Antibody substitutions against a phage tail assembly protein

Target, a phage tail assembly protein from Actinomycetota: MSEITVTPMESGWFGVQVSEGKVETSHRVRVPDDLTERLGLADEGQPDGVQLVRESMGFLLEREPATSILEEFSLDDIAKYFPEYYAELRTRISG

Starting antibody Fv: VH: EVTLKESGPALVKPTQTLTLTCTFSGFPTGFLKLYLGWIRQPPGKALEWLANINHKDEKYYNPSLKNRLTISKDTSKNQVVLTMTNMDPVDTATYYCARIANYAFDVWGQGTMVTVSS VL: DIQMTQSPSSLSASVGDRVTITCLASEDIDDLLAWYQQKPGKAPKLLIYAADNLQSGVPSRFSGSGSGTDYTLTISSLQPEDFATYYCQQFNSYPYTFGGGTKVEIK

In silico complex, binder last:
């Protein structure tokens, strides 16, 4: 029942609002320039940064409460703690 | 998965200082925010919140006990420590460590029983 | 301090019954209310957060409702494993306070 709103900010950064009823959180999330290469999608065009961030937040929220997620982080940090992240993200973006 | 375990003495004499340690695991503290609290429950009675500490080291205490309580954390040891001075038999209770998320205590330790008796 | 008053203090019901537990806050707590289940000798377990959000892994027969000062926990069809004491707790302001508990006994 989470609602995730993603808004582009300065180059490579996105504002994220998460709402789960009265639980509301805000985040600044960076999309690294090389994330498309890490996902193995270089030949399929550039994924939308908003879509990447939205799907990545969905991935985290399935695993962690919204209030436990840092206010600021980069998408490549996620794989350091959740080794399945790149595979899961690739599936969500391609589907 | 996050787990919490309380440790400390089972028996404390009146006037002594109680030190309880909460050891946590399964929480990537370098990536996610850590927010832990302490709650106690006297035998057959309701739960009472004692203190909590957040990832910015901000500390909050139950005002009825604030002069007796100190909370601290050592993230290098995956520990949060509660110290309670001047123990009295009325402080006999099970003491719980719990994680705070989504405005609730969503993960609890098993608890540790502390008896205050001469 | 916000006082939390639970009712009833105890009840006895049959398997399959609909059970309702009420929690009254002494002032508006803006839906920041949690419900916990505690079985004898065990730690509390979170059932509901923010008044009506079901915690992951909690059976769908549990639900929360209410707003302002009046909150309700409902068990739609009581099961034998639901024998426990239930606590409400407000997370709106310090000190965080709990209700006195409701003991549910299965007839």
């Amino acid at each position: 029942m989470s609602e995730i709103t993603v808004t582009p900010m300065e180059s490579g950064w996105f504002g994220v609002q998460v709402s789960e009823g009265k639980v509301e959180t805000s985040h600044r999330v960076r999309v690294p320039d090389d994330l498309t290469e890490r996902l193995g999608l270089a030949d399929e065009g550039q994924p939308d940064g908003v879509q990447l961030v939205r799907e990545s937040m969905g991935f985290l929220l399935e695993r962690e409460p919204a209030t436990s997620i840092l206010e600021e982080f980069s998408l490549d940090d996620i794989a350091k703690y959740f080794p399945e992240y790149y595979a899961e993200l690739r599936t969500r973006i391609s589907g | 998965e996050v787990t919490l375990k309380e440790s400390g003495p089972a028996l404390v004499k009146p006037t002594q200082t109680l030190t309880l340690t909460c050891t946590f695991s399964g929480f990537p503290t370098g990536f996610l925010k850590l927010y832990l609290g302490w709650i106690r429950q006297p035998p057959g009675k309701a739960l009472e919140w004692l203190a909590n500490i957040n990832h910015k080291d901000e500390k909050y205490y139950n005002p009825s006990l604030k002069n007796r309580l100190t909370i601290s954390k050592d993230t290098s040891k995956n520990q949060v420590v509660l110290t309670m001075t001047n123990m009295d038999p009325v402080d006999t209770a099970t003491y719980y460590c719990a994680r705070i998320a989504n405005y609730a205590f969503d993960v609890w330790g098993q608890g540790t029983m502390v008896t205050v008796s001469s | 301090d916000i006082q939390m008053t639970q009712s009833p203090s105890s009840l006895s019901a049959s398997v399959g019954d609909r059970v309702t537990i009420t929690c009254l806050a002494s002032e508006d707590i803006d839906d920041l209310l949690a419900w916990y289940q505690q079985k004898p000798g065990k730690a509390p377990k979170l059932l509901i957060y923010a008044a009506d959000n079901l915690q992951s892994g909690v059976p769908s027969r549990f639900s929360g409702s209410g707003s302002g000062t009046d909150y309700t926990l409902t068990i739609s069809s009581l099961q034998p494993e639901d024998f426990a004491t239930y606590y409400c707790q407000q997370f709106n302001s310090y000190p965080y306070t709990f209700g006195g508990g409701t003991k549910v006994e299965i007839k």

The target site combines a hydrophobic patch (Leu60, Phe73, Ile78, Tyr81, Phe82) bordered by Asp77 and Lys80, a stretch from Glu64 to Glu71, and a corner at Lys22 and Val23. Antibody residues are marked HC (heavy chain) or LC (light chain) and numbered sequentially along each chain; unmarked residues are the target's.

All structures and binding effects are computed, not measured, and may be mistaken. Each mutant is built from and compared with the baseline, the best design so far.

1. HC Phe31, in CDR-H1, rests against the hydrophobic patch and Asp77. What does HC F31L do? Result: Predicted affinity increases, and this mutant becomes the baseline. Leucine gives up Leu60 and Asp77 but keeps the rest, while backbone hydrogen bonds form from HC Leu31 to Leu70 and from HC Gly30 to Tyr81. The smaller side chain may let the loop settle more comfortably.

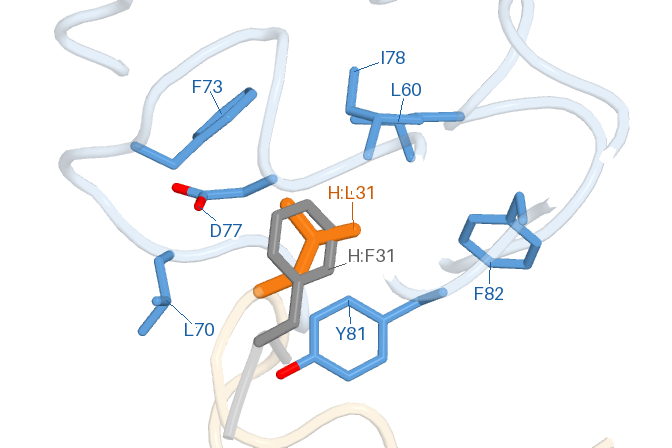
HC F31L, old side chain gray and new orange, with target residues including Leu70, Phe73, Ile78 and Tyr81 in blue. Only one of the repeated predictions is pictured each time, with dashes for its possible hydrogen bonds; the text follows the consensus of the predictions, so the two can differ.

2. HC Thr29 only grazes Leu70 and Tyr81, and LC Leu32, in CDR-L1, has no lasting contact. How does HC T29F with LC L32Y fare? Result: The mutant is predicted to bind better, and both substitutions are kept. HC Phe29 remains peripheral, LC Tyr32 lies against Lys22, and HC Asn102 gains contacts with Pro65 and Thr67. A ring against lysine plausibly helps, but neither substitution is tested alone.

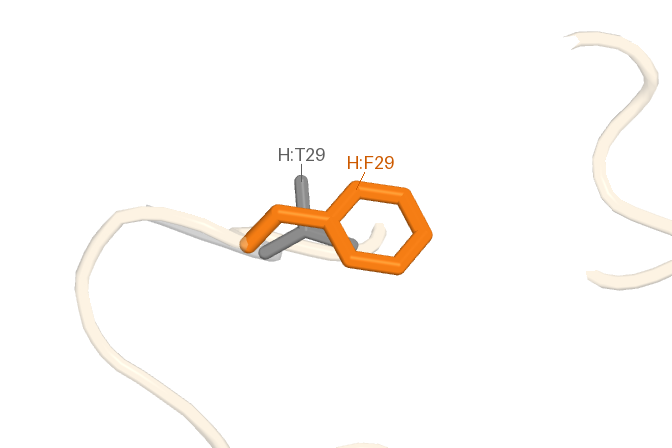
HC T29F, with no target residue near enough to be drawn.

3. HC Arg99, in CDR-H3, forms a salt bridge with Glu64 and touches Pro65, while LC Asp31 meets Lys22. What follows from HC R99L with LC D31Q? Result: Predicted binding is reduced, so the baseline stands. LC Gln31 still meets Lys22, but HC Leu99 makes no stable contact, and neighboring CDR-H3 residues lose contacts with Thr67. The missing charge pair is a likely cause, though either substitution could contribute.

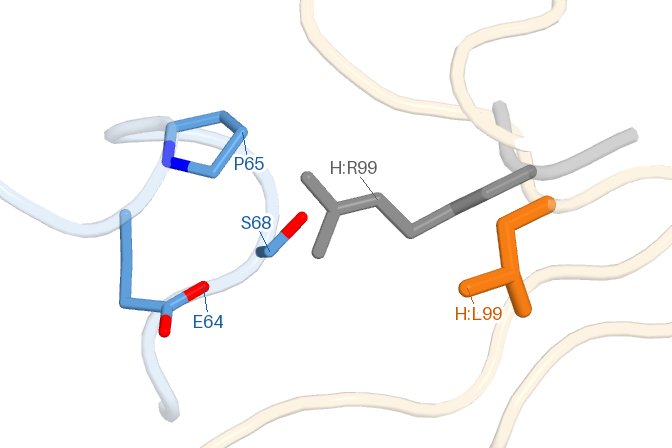
HC R99L beside target Glu64, Pro65 and Ser68.

4. HC Gly30 hydrogen-bonds to Tyr81 through its backbone, and HC Tyr60, in CDR-H2, has no consistent contact. What happens with HC G30Y plus HC Y60V? Result: The pair is predicted to boost binding and joins the baseline. HC Tyr30 trades the backbone bond for packing against Asp77 and Lys80, while HC Val60 stays unengaged. The ring's coverage of the patch's charged rim may explain the gain.

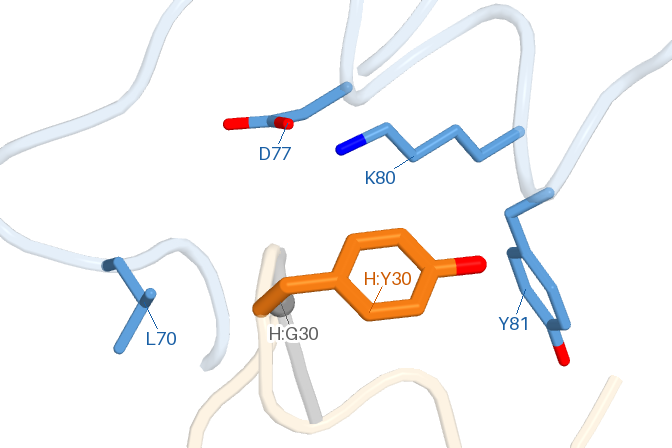
HC G30Y with target Leu70, Asp77, Lys80 and Tyr81.

5. HC Leu31 now nestles among Leu60, Phe73, Ile78 and Tyr81, and HC Tyr103, in CDR-H3, covers Val23. What is the effect of HC L31Y with HC Y103Q? Result: Predicted affinity decreases sharply, and neither is kept. The mutant cannot be placed reliably on the target, so its contacts are unknown. A bulky, hydroxyl-bearing ring may fit the patch poorly, and glutamine may be too polar for Val23.

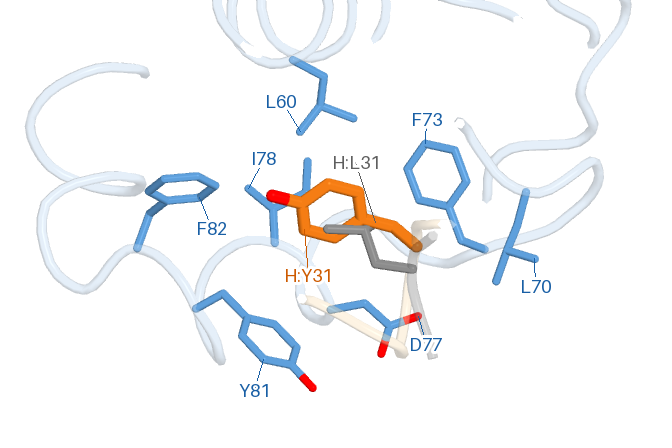
HC L31Y with target residues including Leu60, Phe73, Ile78 and Tyr81.

6. HC Tyr30 lies along Asp77 and Lys80, next to HC Leu31 in the patch. What if HC Y30G and HC L31F restore the starting residues? Result: This mutant is predicted to bind far worse and is dropped. HC Phe31 occupies the patch and retains the backbone bond to Leu70, but HC Gly30 merely brushes Leu70. Lost rim packing probably adds to the preference for leucine seen in mutant 1.

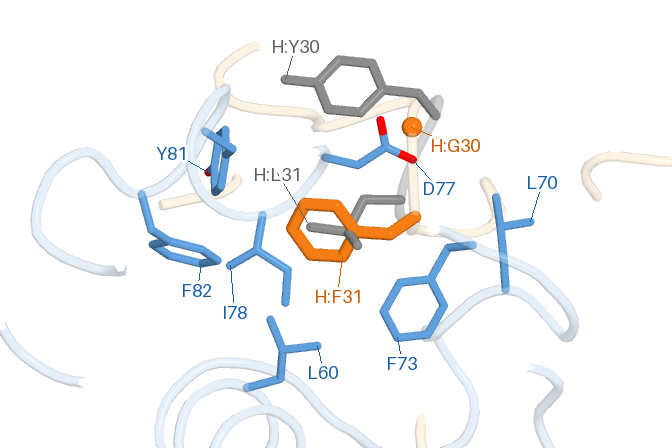
HC Y30G and HC L31F with target residues including Leu70, Phe73, Asp77 and Tyr81.

7. HC Lys33, in CDR-H1, runs along Ser68, Ile69 and Leu70 to a salt bridge with Glu71, and its backbone bonds to that of Ser68. How does HC K33T compare? Result: Predicted binding is greatly reduced, leaving the baseline in place. Only the backbone bond survives. Short, uncharged threonine apparently replaces neither lysine's long packing surface nor its pairing with Glu71.

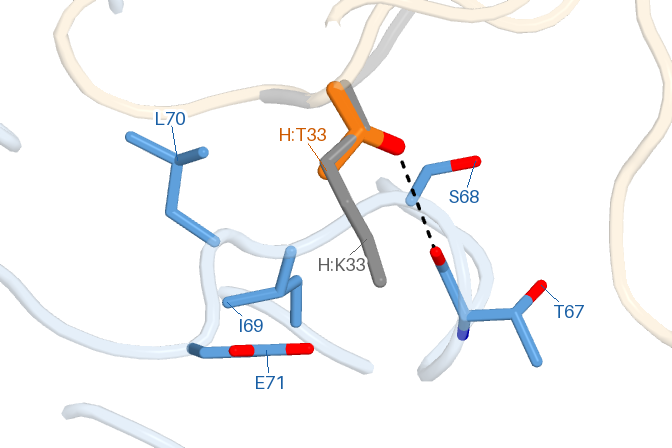
HC K33T along the target stretch from Thr67 to Glu71.

8. HC Leu32, also in CDR-H1, sits against Glu64 and Ile69. What does the similarly sized but polar HC L32N bring? Result: It is predicted to diminish binding severely and is discarded. Asparagine hydrogen-bonds to Glu64 and touches Ser68 but leaves Ile69, and HC Asn102 loses contacts with Pro65 and Thr67. The new bond seems a poor exchange for hydrophobic packing.

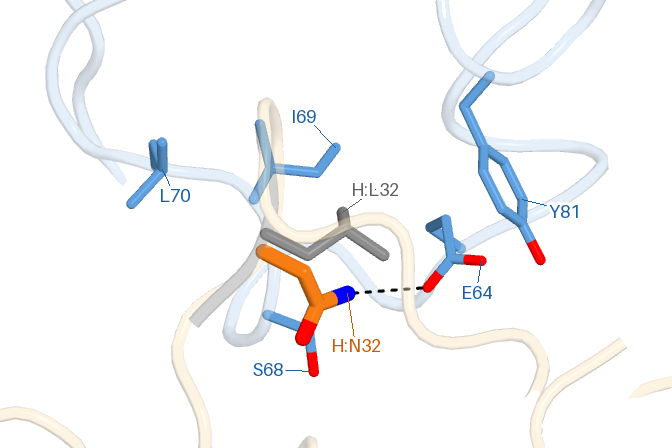
HC L32N with target residues including Glu64, Ser68 and Ile69.

9. HC Tyr30 contacts Asp77 and Lys80, and LC Asp31 contacts Lys22. What comes of HC Y30Q with LC D31Y? Result: Predicted affinity decreases steeply, and the baseline holds. LC Tyr31 still touches Lys22, which gains a salt bridge with LC Asp52. However, HC Gln30 keeps only Asp77, and HC Asn102 loses contacts with Val23 and Thr67. These losses may outweigh the new bridge, though each substitution's share is unknown.

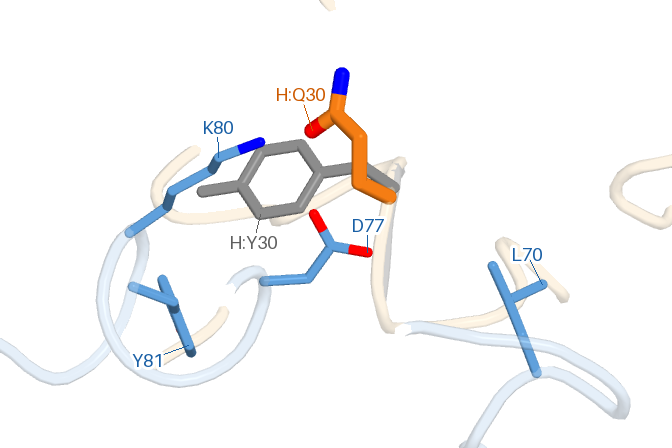
HC Y30Q near target Leu70, Asp77, Lys80 and Tyr81.

10. HC Leu32 leans on Glu64 and Ile69, whereas HC Ile100, in CDR-H3, scarcely reaches Ser68. How does HC L32D with HC I100L turn out? Result: The mutant is predicted to bind much worse and is set aside. No dependable bound structure emerges to explain why. One possibility is that aspartate both removes hydrophobic surface and repels Glu64.

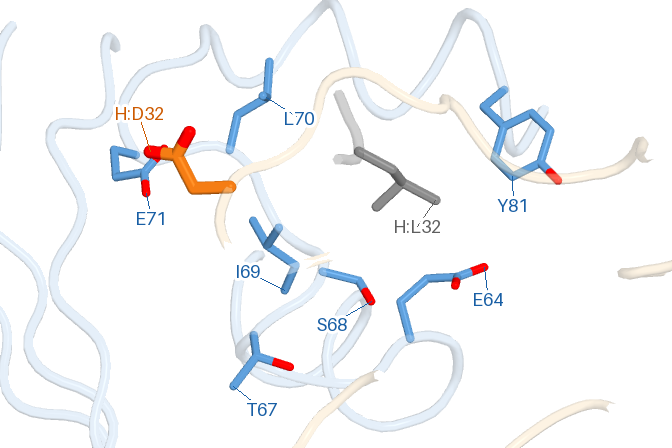
HC L32D laid onto the baseline's pose, with target residues including Glu64, Ile69 and Glu71.

11. Can HC L32H, with its polar ring, stand in for leucine against Glu64 and Ile69? Result: Predicted binding is strongly reduced, so leucine stays. Histidine touches and hydrogen-bonds to Glu64 but, like asparagine, loses Ile69. This suggests that nonpolar contact matters more here than hydrogen bonding.

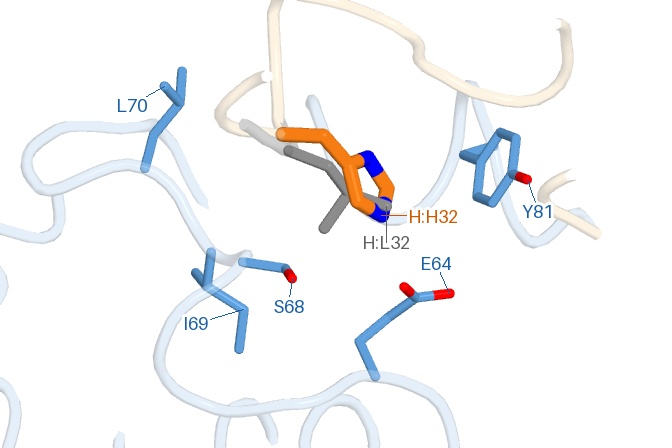
HC L32H with target residues including Glu64, Ser68 and Ile69.

12. HC Tyr30 spans Asp77 and Lys80 at the rim. What does HC Y30L do on its own? Result: Predicted affinity decreases, and tyrosine is retained. Leucine keeps Asp77 and adds packing and a backbone bond with Tyr81, but misses Lys80, while HC Leu31 exchanges Leu60 for Phe82. Glycine and glutamine also miss Lys80, so tyrosine's reach may be its advantage.

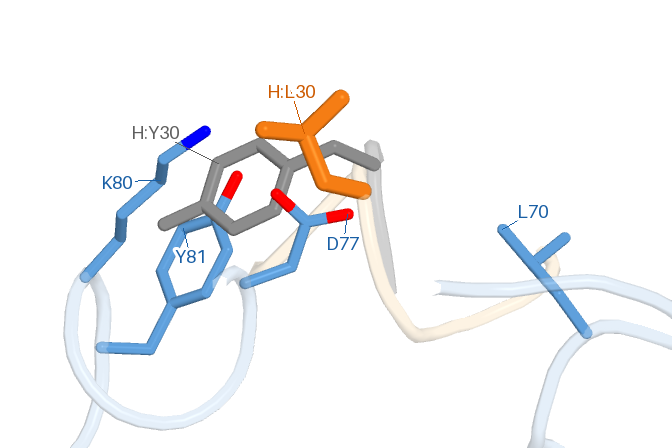
HC Y30L beside target Leu70, Asp77, Lys80 and Tyr81.

13. HC Asp106, in CDR-H3, makes only glancing contact with Pro65. What changes with HC D106F? Result: Predicted binding is essentially unchanged, and the substitution is not adopted. Phenylalanine settles against Pro65 as HC Arg99 loses its own contact there, so the two effects may cancel.

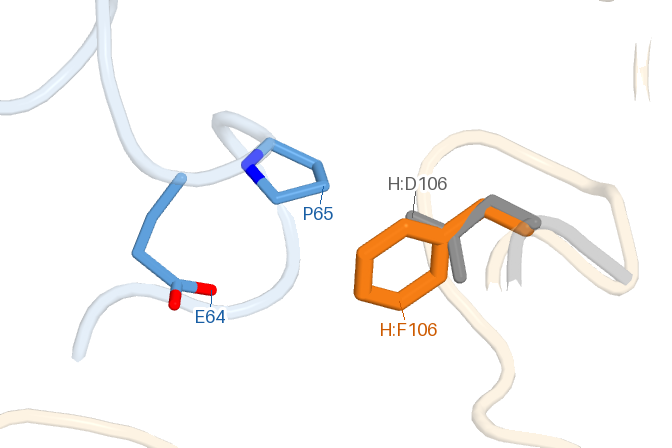
HC D106F with target Glu64 and Pro65.

14. HC Tyr103 rests on Val23. How does the mutant HC Y103D fare? Result: It is predicted to bind far worse and is not carried forward. Its placement is too uncertain to assign contacts, but a small, charged side chain is probably a poor partner for nonpolar valine.

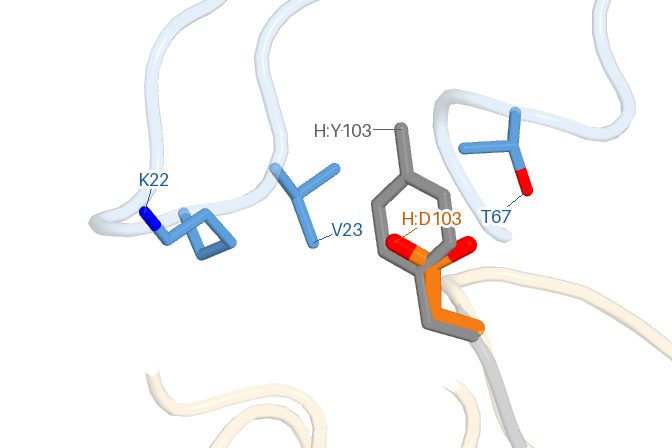
HC Y103D laid onto the baseline's pose, with target Lys22, Val23 and Thr67.

15. HC Lys33 stretches from Ser68 to its salt bridge with Glu71. What happens when HC K33A trims it to a methyl group? Result: The substitution is predicted to diminish binding, so lysine remains. Alanine keeps only the backbone bond to Ser68. HC Lys56 now pairs with Glu71, which may explain why the loss is milder than with threonine.

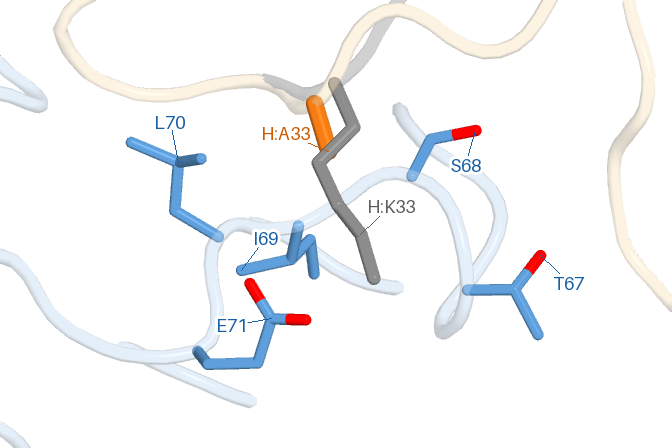
HC K33A along the target stretch from Thr67 to Glu71.

The best design is mutant 4, which carries HC T29F, HC G30Y, HC F31L, HC Y60V and LC L32Y and is predicted to bind far better than the starting antibody.

Final sequence: VH: EVTLKESGPALVKPTQTLTLTCTFSGFPFYLLKLYLGWIRQPPGKALEWLANINHKDEKVYNPSLKNRLTISKDTSKNQVVLTMTNMDPVDTATYYCARIANYAFDVWGQGTMVTVSS VL: DIQMTQSPSSLSASVGDRVTITCLASEDIDDYLAWYQQKPGKAPKLLIYAADNLQSGVPSRFSGSGSGTDYTLTISSLQPEDFATYYCQQFNSYPYTFGGGTKVEIK

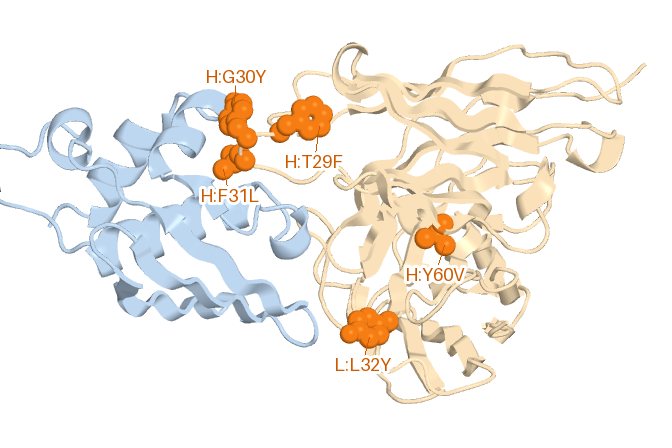
The final complex, target pale blue and antibody pale orange, with side chains that differ from the start as orange spheres.

The predictions favor an interface built around CDR-H1: an aromatic HC Tyr30 reaching Asp77 and Lys80, an aliphatic HC Leu31 in the hydrophobic patch, a nonpolar HC Leu32 against Ile69, and a long, positive HC Lys33 paired with Glu71. In CDR-H3 they favor the ring of HC Tyr103 over Val23. HC Arg99 opposite Glu64 and LC Tyr32 against Lys22 also appear useful, though that evidence comes from paired substitutions.

They argue against shortening HC Tyr30 or HC Lys33, replacing HC Leu31 with an aromatic residue, making HC Leu32 polar, or putting an acid in place of HC Tyr103. In these models, a new hydrogen bond or salt bridge generally does not repay lost packing at the rim or along the Glu64 to Glu71 stretch.